Target: Plastocyanin, from Betaproteobacteria.

Target sequence, possibly one domain of the protein: MRPLSRVSPRHLVRRLVAAGCTALSVVWAPNLPAQDRAVTTIDSDGVQRIAIVGGSYFFRPDRILAKAGQPLHLIVRMEEGIVPHRFVLDGPDGKPVADIELATTPKTVQIDLPPGRYSYTCPNRLLMFKSHRERGMSGTLEIRN

Starting binder, the first current lead: MSERFAGPFEELHELFEQLEQLRERMFRNPEARRDRRRYERILRRFERRLRQLERQRGRMNRGDRDILRVFQRLYRAHRRAFARYLRRAAQ

Co-folded model of the target and the binder:
Amino acid sequence: MRPLSRVSPRHLVRRLVAAGCTALSVVWAPNLPAQDRAVTTIDSDGVQRIAIVGGSYFFRPDRILAKAGQPLHLIVRMEEGIVPHRFVLDGPDGKPVADIELATTPKTVQIDLPPGRYSYTCPNRLLMFKSHRERGMSGTLEIRN
Amino acid sequence: MSERFAGPFEELHELFEQLEQLRERMFRNPEARRDRRRYERILRRFERRLRQLERQRGRMNRGDRDILRVFQRLYRAHRRAFARYLRRAAQ
């Protein structure tokens, strides 16, 4: 099981404050608060695998960079909780390419998608309150050549 | 939902969100006694606000009463989940 929650926001904030290094500032885009980022690797069978964990109200990692031209398996689950969650992956055109109800046991989403910027969200909501997406339960999947 | 009860219902929602986040933290680190104690405090506050609102049920329209019932159900779910958590910690 790969640890997805090892990136600490406090550690990232400290690096952003590191004295006067403009190169570090470029690495950390100030308008993109990174809770947890991942770059996939290609396994020996040619498949990219990445675990995504949902909770209230987050996906971890919330930024994924993957390579085009090779299969991508998203292993999705939710943390133990009372609130139900979904994983909805939208293509760059806004059309859904996957819609999975999350459980504490992992489910695999097998995709082979063209290069592009994809988004994943949980659209669930309680009553008239902000949706989980509106509360920040979202992430991006960038597939590059 | 009437404007009279919008504020109280928003407060219940905020307490519920705190319970959800604390529960997730407690499962990630079962030895976190500070999180467990905070969860208990928030759960008691949630109950108190539900009781305060229940006493005002006569002033509620049907929509208000439906919202209250949802929060009462969520409270009971958290109580049951916490009881299970404590039983496992005692083993």

Every structure here is computed, and every outcome comes from predicted interface scores rather than measured affinities.

## Mutant 1

Two swaps in the binder's helix 1: E to D at position 17 and R to E at position 23. In the current lead, E17 touches the target's Y57 and forms a salt bridge with its R135. R23 forms a salt bridge with the target's E80 and rests against I82.

Carrying both swaps, the binder is predicted to bind like the current lead, which stays as it is.

D17 keeps the salt bridge with R135 and adds a hydrogen bond to Y57. E23 only grazes G81 and I82, and the binder's A77 loses I82. D and E carry the same negative charge, which probably explains why R135 keeps its partner; the pair hides what each swap does alone.

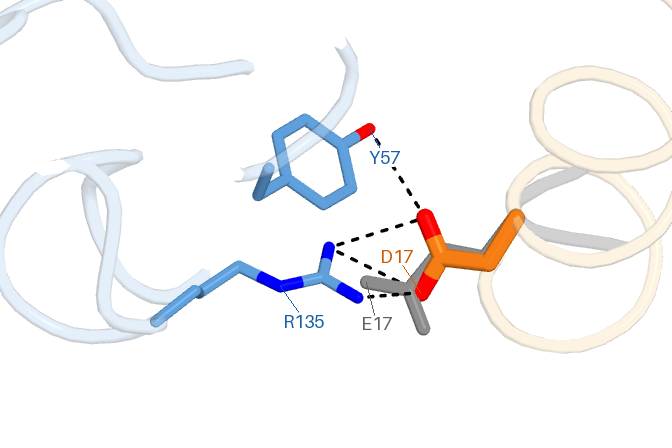
Close-up of E to D at position 17, the old binder laid onto the new pose, with the old side chain gray, the new one orange and the target's Y57 and R135 blue. In every panel, a dashed line is a polar contact in that particular model; the description keeps to bonds found in a majority of the models.

## Mutant 2

Two swaps in helix 3: I to A at position 67 and A to S at position 81. I67 sits against the target's L127 and M128, while A81 makes only slight contact with I82.

Entry type: variant. Change: I to A at position 67, A to S at position 81. Predicted verdict: neutral for binding. The current lead is unchanged.

A67 holds on to L127 but gives up M128, and S81 still meets I82 only lightly. Elsewhere, the binder's R23 now touches E80 and F71 reaches L126. These gains may offset the greasy surface lost at position 67.

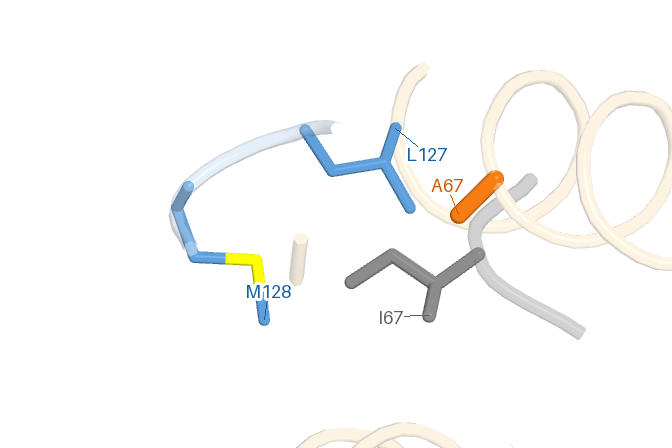
Close-up of I to A at position 67, with the target's L127 and M128.

## Mutant 3

One swap in the middle of helix 1: E to P at position 20. The old E20 lies against the target's I82 and V83.

Relative to the current lead, E to P at position 20 seems, in the prediction, to disfavor complex formation with the target. The swap is dropped.

P20 touches S56 instead of I82 and V83, and the binder's F71 picks up L126. Proline fits poorly inside a helix, so a strained helix 1 is a likely reason.

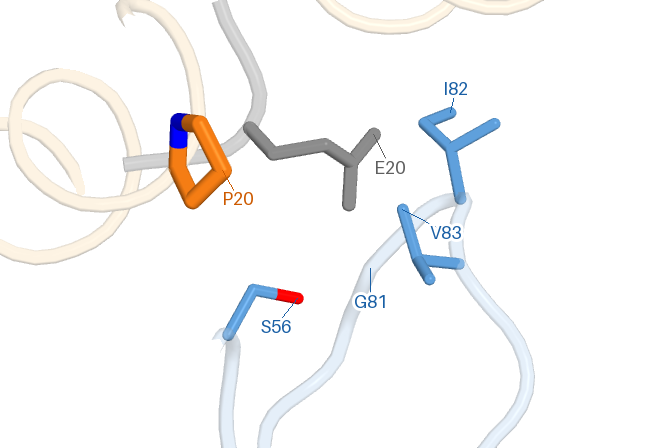
Close-up of E to P at position 20, with the target's S56, G81, I82 and V83.

## Mutant 4

One swap in helix 3: L to F at position 74. L74 presses on the target's L126, a greasy side chain against another.

Affinity annotation (L to F at position 74): predicted decline from the current lead, which stays in place.

F74 still meets L126 and adds I82, so the contact list grows while the prediction worsens. The contacts don't explain this; the larger ring may simply crowd its surroundings.

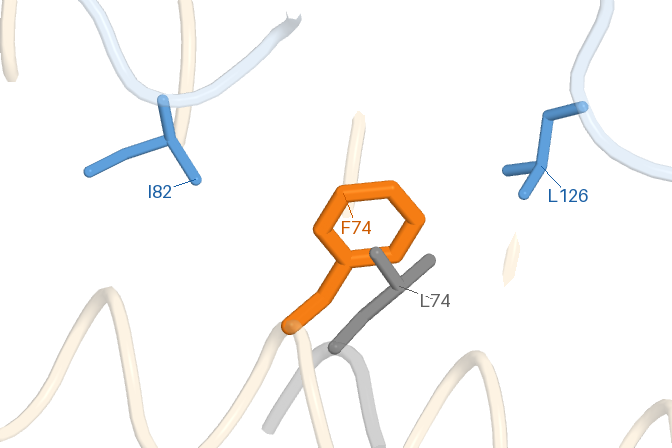
Close-up of L to F at position 74, with the target's I82 and L126.

## Mutant 5

One swap in helix 1: H to W at position 13. H13 sits against the target's F129 and hydrogen-bonds to R135, so it serves an aromatic and a charged neighbor at once.

Carrying W at position 13, the binder is predicted to bind far worse than the current lead, and H13 stays.

The model places this mutant too uncertainly for W13's contacts to be read. Tryptophan is much bulkier than histidine, and may not fit the space between the two partners.

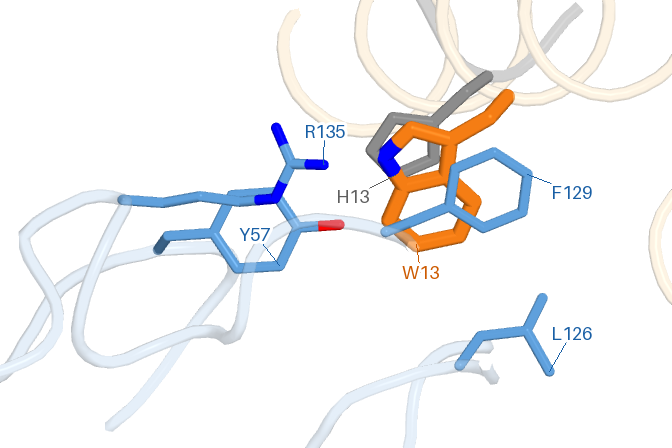
Close-up of H to W at position 13, with the target's Y57, L126, F129 and R135.

## Mutant 6

Two swaps on different helices: E to N at position 20 in helix 1, and H to Q at position 78 in helix 3. E20 touches the target's I82 and V83; H78 touches I82.

Entry type: variant. Change: E to N at position 20, H to Q at position 78. Predicted verdict: stabilizing for binding. Both swaps are carried forward in the new current lead.

N20 hydrogen-bonds to Y57 and keeps V83 while leaving I82; Q78 keeps I82. Around them, the binder's H13 gains L126, F16 loses it, and F71 trades L127 for L126. Removing a negative charge from beside greasy V83 may help, but the two swaps are not tested apart here.

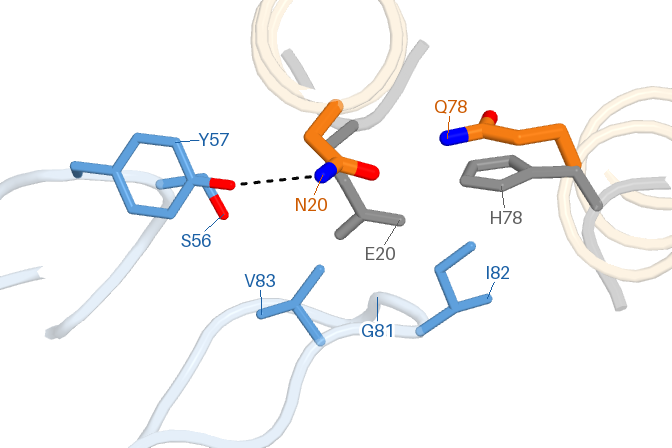
Close-up of E to N at position 20 and H to Q at position 78, with the target's S56, Y57, G81, I82 and V83.

## Mutant 7

Two swaps: M to Q at position 1, in the loop before helix 1, and F to W at position 16, in that helix. M1 touches the target's M128. F16 now lies against I82 and V83.

Relative to the current lead, the two swaps together seem, in the prediction, to strongly disfavor complex formation with the target. Neither is kept.

No dependable placement emerges, so the new contacts of Q1 and W16 stay unknown. Q1 brings polarity to a greasy contact and W16 brings bulk; either could contribute, and the pair can't say which.

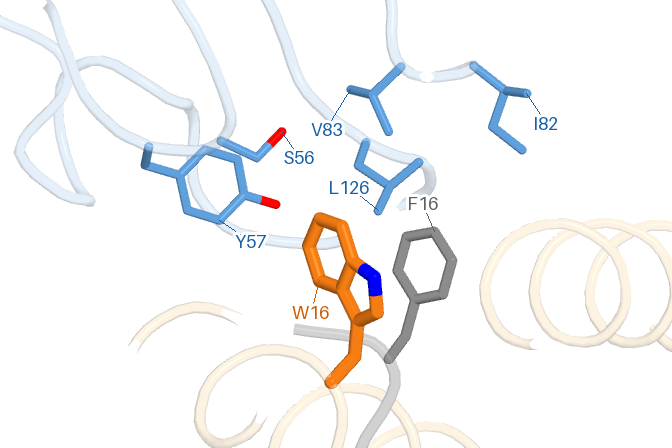
Close-up of F to W at position 16, with the target's S56, Y57, I82, V83 and L126.

## Mutant 8

Two swaps in helix 1: E to W at position 14 and R to K at position 23. E14 has a slight contact with the target's R135, and R23 lies on I82.

Affinity annotation (E to W at position 14, R to K at position 23): large predicted decline from the current lead, which is retained.

Again the modelled pose is too unsure to read contacts for either new residue. W14 replaces an acid near a positively charged R135 with a large neutral ring, a plausible source of trouble, though K23 can't be cleared.

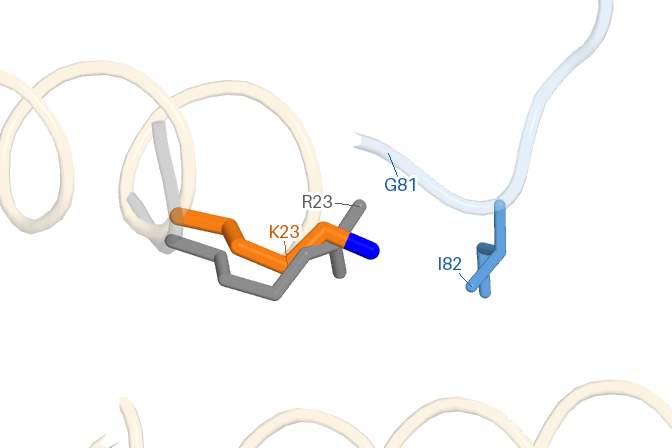
Close-up of R to K at position 23, the mutant laid onto the earlier design's pose, with the target's G81 and I82.

## Mutant 9

One swap in helix 1: Q to M at position 21. Q21 hardly meets the target, with only a slight contact at S56.

Carrying M at position 21, the binder is predicted to bind better than the current lead. M21 joins N20 and Q78 in the new one.

M21 now lies against Y57. A greasy, flexible side chain probably suits that aromatic ring better than a polar one does.

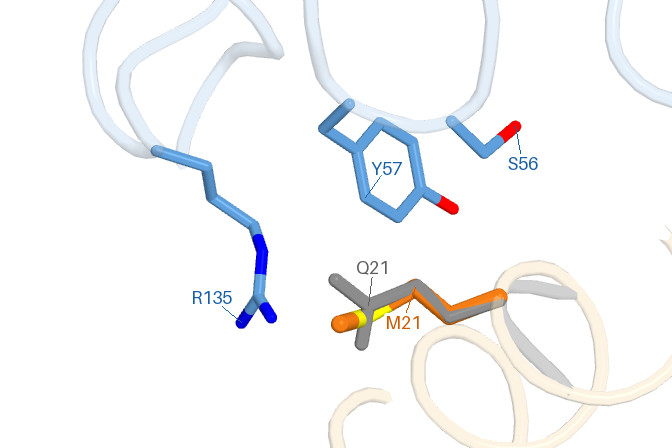
Close-up of Q to M at position 21, the old binder laid onto the new pose, with the target's S56, Y57 and R135.

## Mutant 10

One swap in helix 1: F to M at position 16. F16 still covers the target's I82 and V83.

Entry type: variant. Change: F to M at position 16. Predicted verdict: destabilizing for binding. F16 remains in the current lead.

M16 finds no lasting contact with the target, and the binder's Q78 also loses I82. The binder's R28 is no longer close to the like-charged R60, which should be a small relief. Methionine is greasy too, so what is missing is probably the broad aromatic ring.

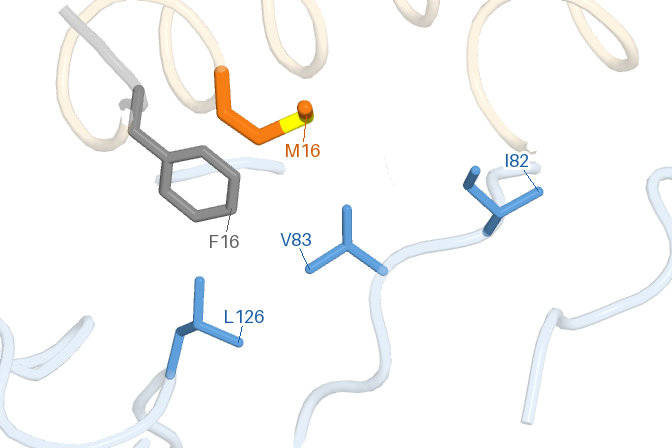
Close-up of F to M at position 16, with the target's I82, V83 and L126.

## Mutant 11

Two swaps: E to N at position 24 in helix 1, and V to I at position 70 in helix 3. E24 touches the target's S56 and hydrogen-bonds to it, including to its backbone, despite sitting near the like-charged E79. V70 lies on L127.

Relative to the current lead, the pair seems, in the prediction, to strongly disfavor complex formation with the target. Both swaps are dropped.

N24 hydrogen-bonds to E79 but lets go of S56, while I70 keeps L127. The binder's M21 loses Y57 and R23 loses I82. The shorter N24 may not reach S56 as E24 does, though the swap at position 70 shares the result.

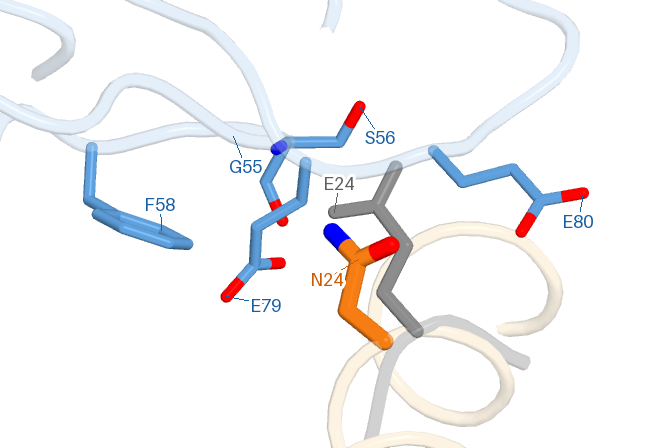
Close-up of E to N at position 24, with the target's G55, S56, F58, E79 and E80.

## Mutant 12

One swap in helix 1: E to P at position 10. E10 rests against the target's F129.

Affinity annotation (E to P at position 10): large predicted decline from the current lead, so E10 stays.

The model gives no reliable placement for P10, and its contacts can't be listed. As a residue that disrupts helices, proline probably disturbs more here than its own contact with F129.

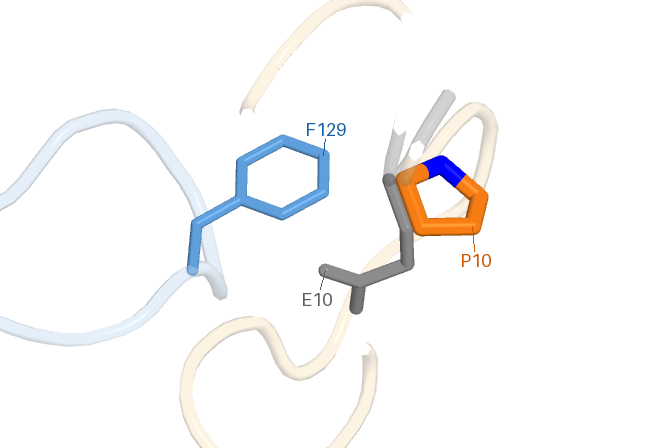
Close-up of E to P at position 10, the mutant laid onto the earlier design's pose, with the target's F129.

## Mutant 13

One swap in helix 3: R to Y at position 84. R84 makes slight contact with the target's E80 and I82.

Carrying Y at position 84, the binder is predicted to bind worse than the current lead, which keeps its R84.

Y84 has only a faint contact with E80, and the whole pose shifts. The binder's F16 loses both I82 and V83, and E17 exchanges its salt bridge with R135 for a hydrogen bond to Y57. Losing a positive charge near the acidic E80 is a likely part of the cause.

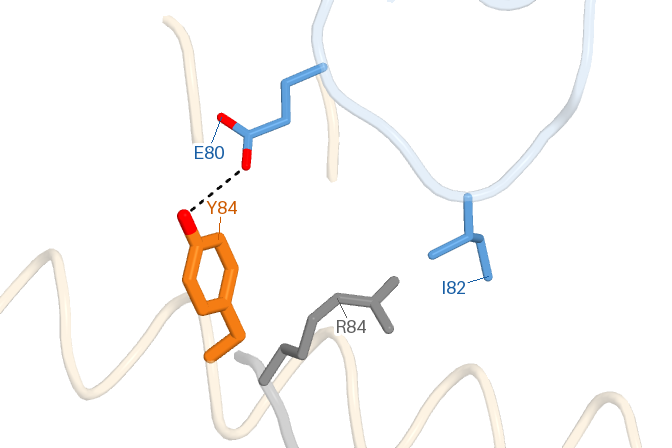
Close-up of R to Y at position 84, with the target's E80 and I82.

## Mutant 14

One swap in helix 1: N to T at position 20. N20, carried since mutant 6, hydrogen-bonds to the target's Y57 and touches V83.

Entry type: variant. Change: N to T at position 20. Predicted verdict: strongly destabilizing for binding. N20 is kept.

T20 only skims S56 and V83. The binder's E17 takes up a hydrogen bond to Y57 and F71 gains L127, but H13 loses L126, E14 loses its salt bridge with R135, and M21 loses Y57. Threonine lacks asparagine's amide, and the lost bond to Y57 probably matters.

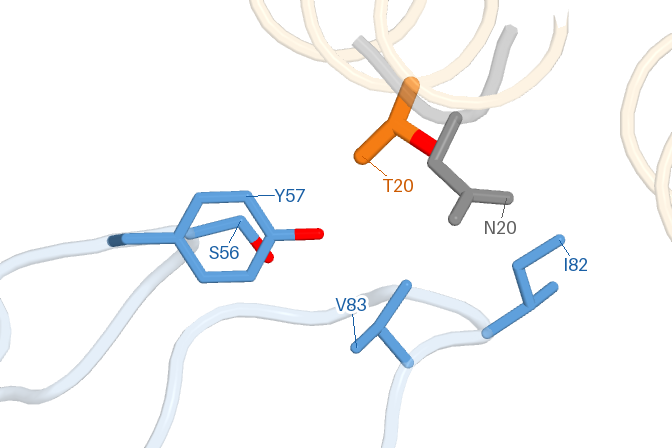
Close-up of N to T at position 20, with the target's S56, Y57, I82 and V83.

## Mutant 15

One swap in helix 1: R to L at position 23. R23 lies against the target's I82 and no longer holds the salt bridge with E80 seen at the start.

Relative to the current lead, R to L at position 23 seems, in the prediction, to favor complex formation with the target. L23 is carried forward with N20, M21 and Q78.

L23 itself has only a light contact with I82. Its neighbors change more: the binder's M21 gains S56, E24 gains G55 and moves away from E79, and F16 trades V83 for L126. E14 loses its salt bridge with R135. L23's own contacts don't explain the gain, which may come through these neighbors.

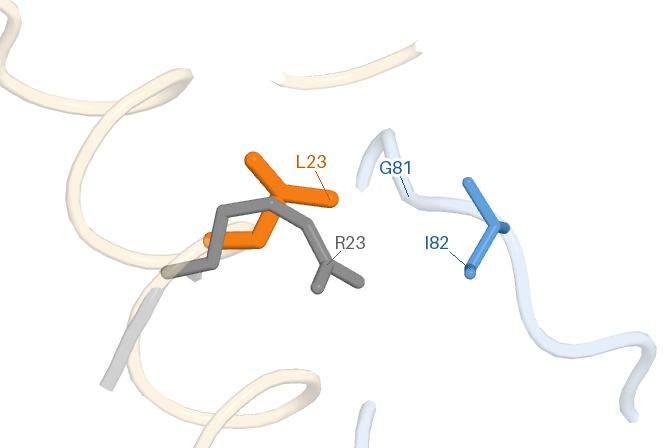
Close-up of R to L at position 23, with the target's G81 and I82.

## Mutant 16

Two adjacent swaps in helix 1: L to N at position 23 and E to R at position 24. L23 lightly touches the target's I82. E24 touches G55, S56 and E79, and hydrogen-bonds to S56, including to its backbone.

Affinity annotation (L to N at position 23, E to R at position 24): large predicted decline from the current lead. Neither swap is kept.

N23 has no stable contact. R24 forms a salt bridge with E79 but leaves G55 and S56. The binder's F16 gains V83, E17 a hydrogen bond to Y57, and F71 gains L127; E10 loses F129, H13 loses L126, and N20 loses its bond to Y57. The new charge attraction apparently doesn't repay those losses, though the pair can't be split.

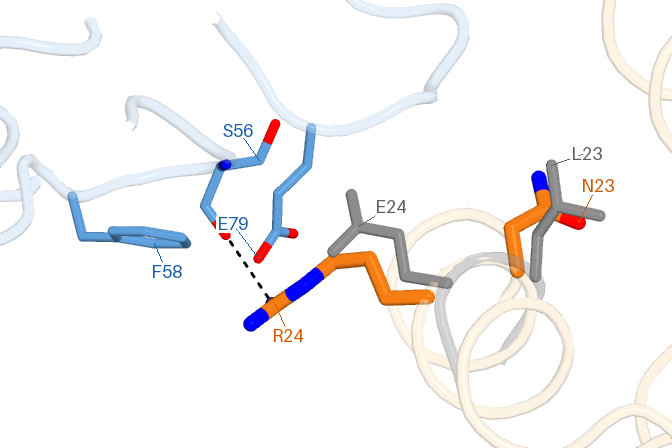
Close-up of L to N at position 23 and E to R at position 24, the old binder laid onto the new pose, with the target's S56, F58 and E79.

## The final design

The best design is the lead from mutant 15, with four swaps from the start: E to N at position 20, Q to M at position 21, R to L at position 23 and H to Q at position 78. It is predicted to bind far better than the starting binder.

Final binder: MSERFAGPFEELHELFEQLNMLLERMFRNPEARRDRRRYERILRRFERRLRQLERQRGRMNRGDRDILRVFQRLYRAQRRAFARYLRRAAQ

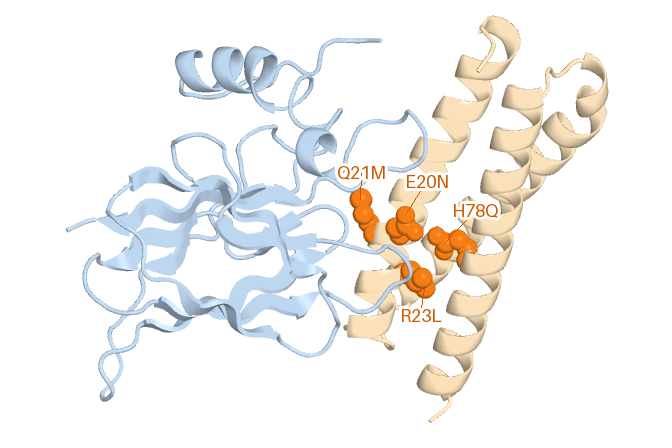
The whole final complex, target pale blue and binder pale orange, with the side chains that differ from the start as orange spheres.

## What this target wants from a binder

The predictions favor a greasy core flanked by well-placed polar groups. On helix 1, F16 covers I82 and L126; methionine there is predicted to be worse, and tryptophan does badly alongside a second swap. H13 serves L126 and F129, where tryptophan is strongly disfavored. On helix 3, I67, V70, F71 and L74 meet the target's L126 to M128 stretch and F129. Leucine is preferred over phenylalanine at position 74, while position 67 seems to tolerate a smaller side chain, judging from a paired test.

Around Y57 and S56, the predictions favor asparagine at position 20, methionine at 21 and glutamate at 24. Threonine or proline at 20 is disfavored; N or R at 24 appears only in poorly predicted pairs. An acid at position 17 suits R135, and arginine at 84 suits E80, which it meets in a salt bridge in the final model. Leucine at 23 is favored, but for reasons its own contacts leave open.

What to avoid is proline within helix 1, extra bulk at position 13, and trading E24's hold on S56 for a new partner at E79. That last caution is tentative, since both tests of it included another swap.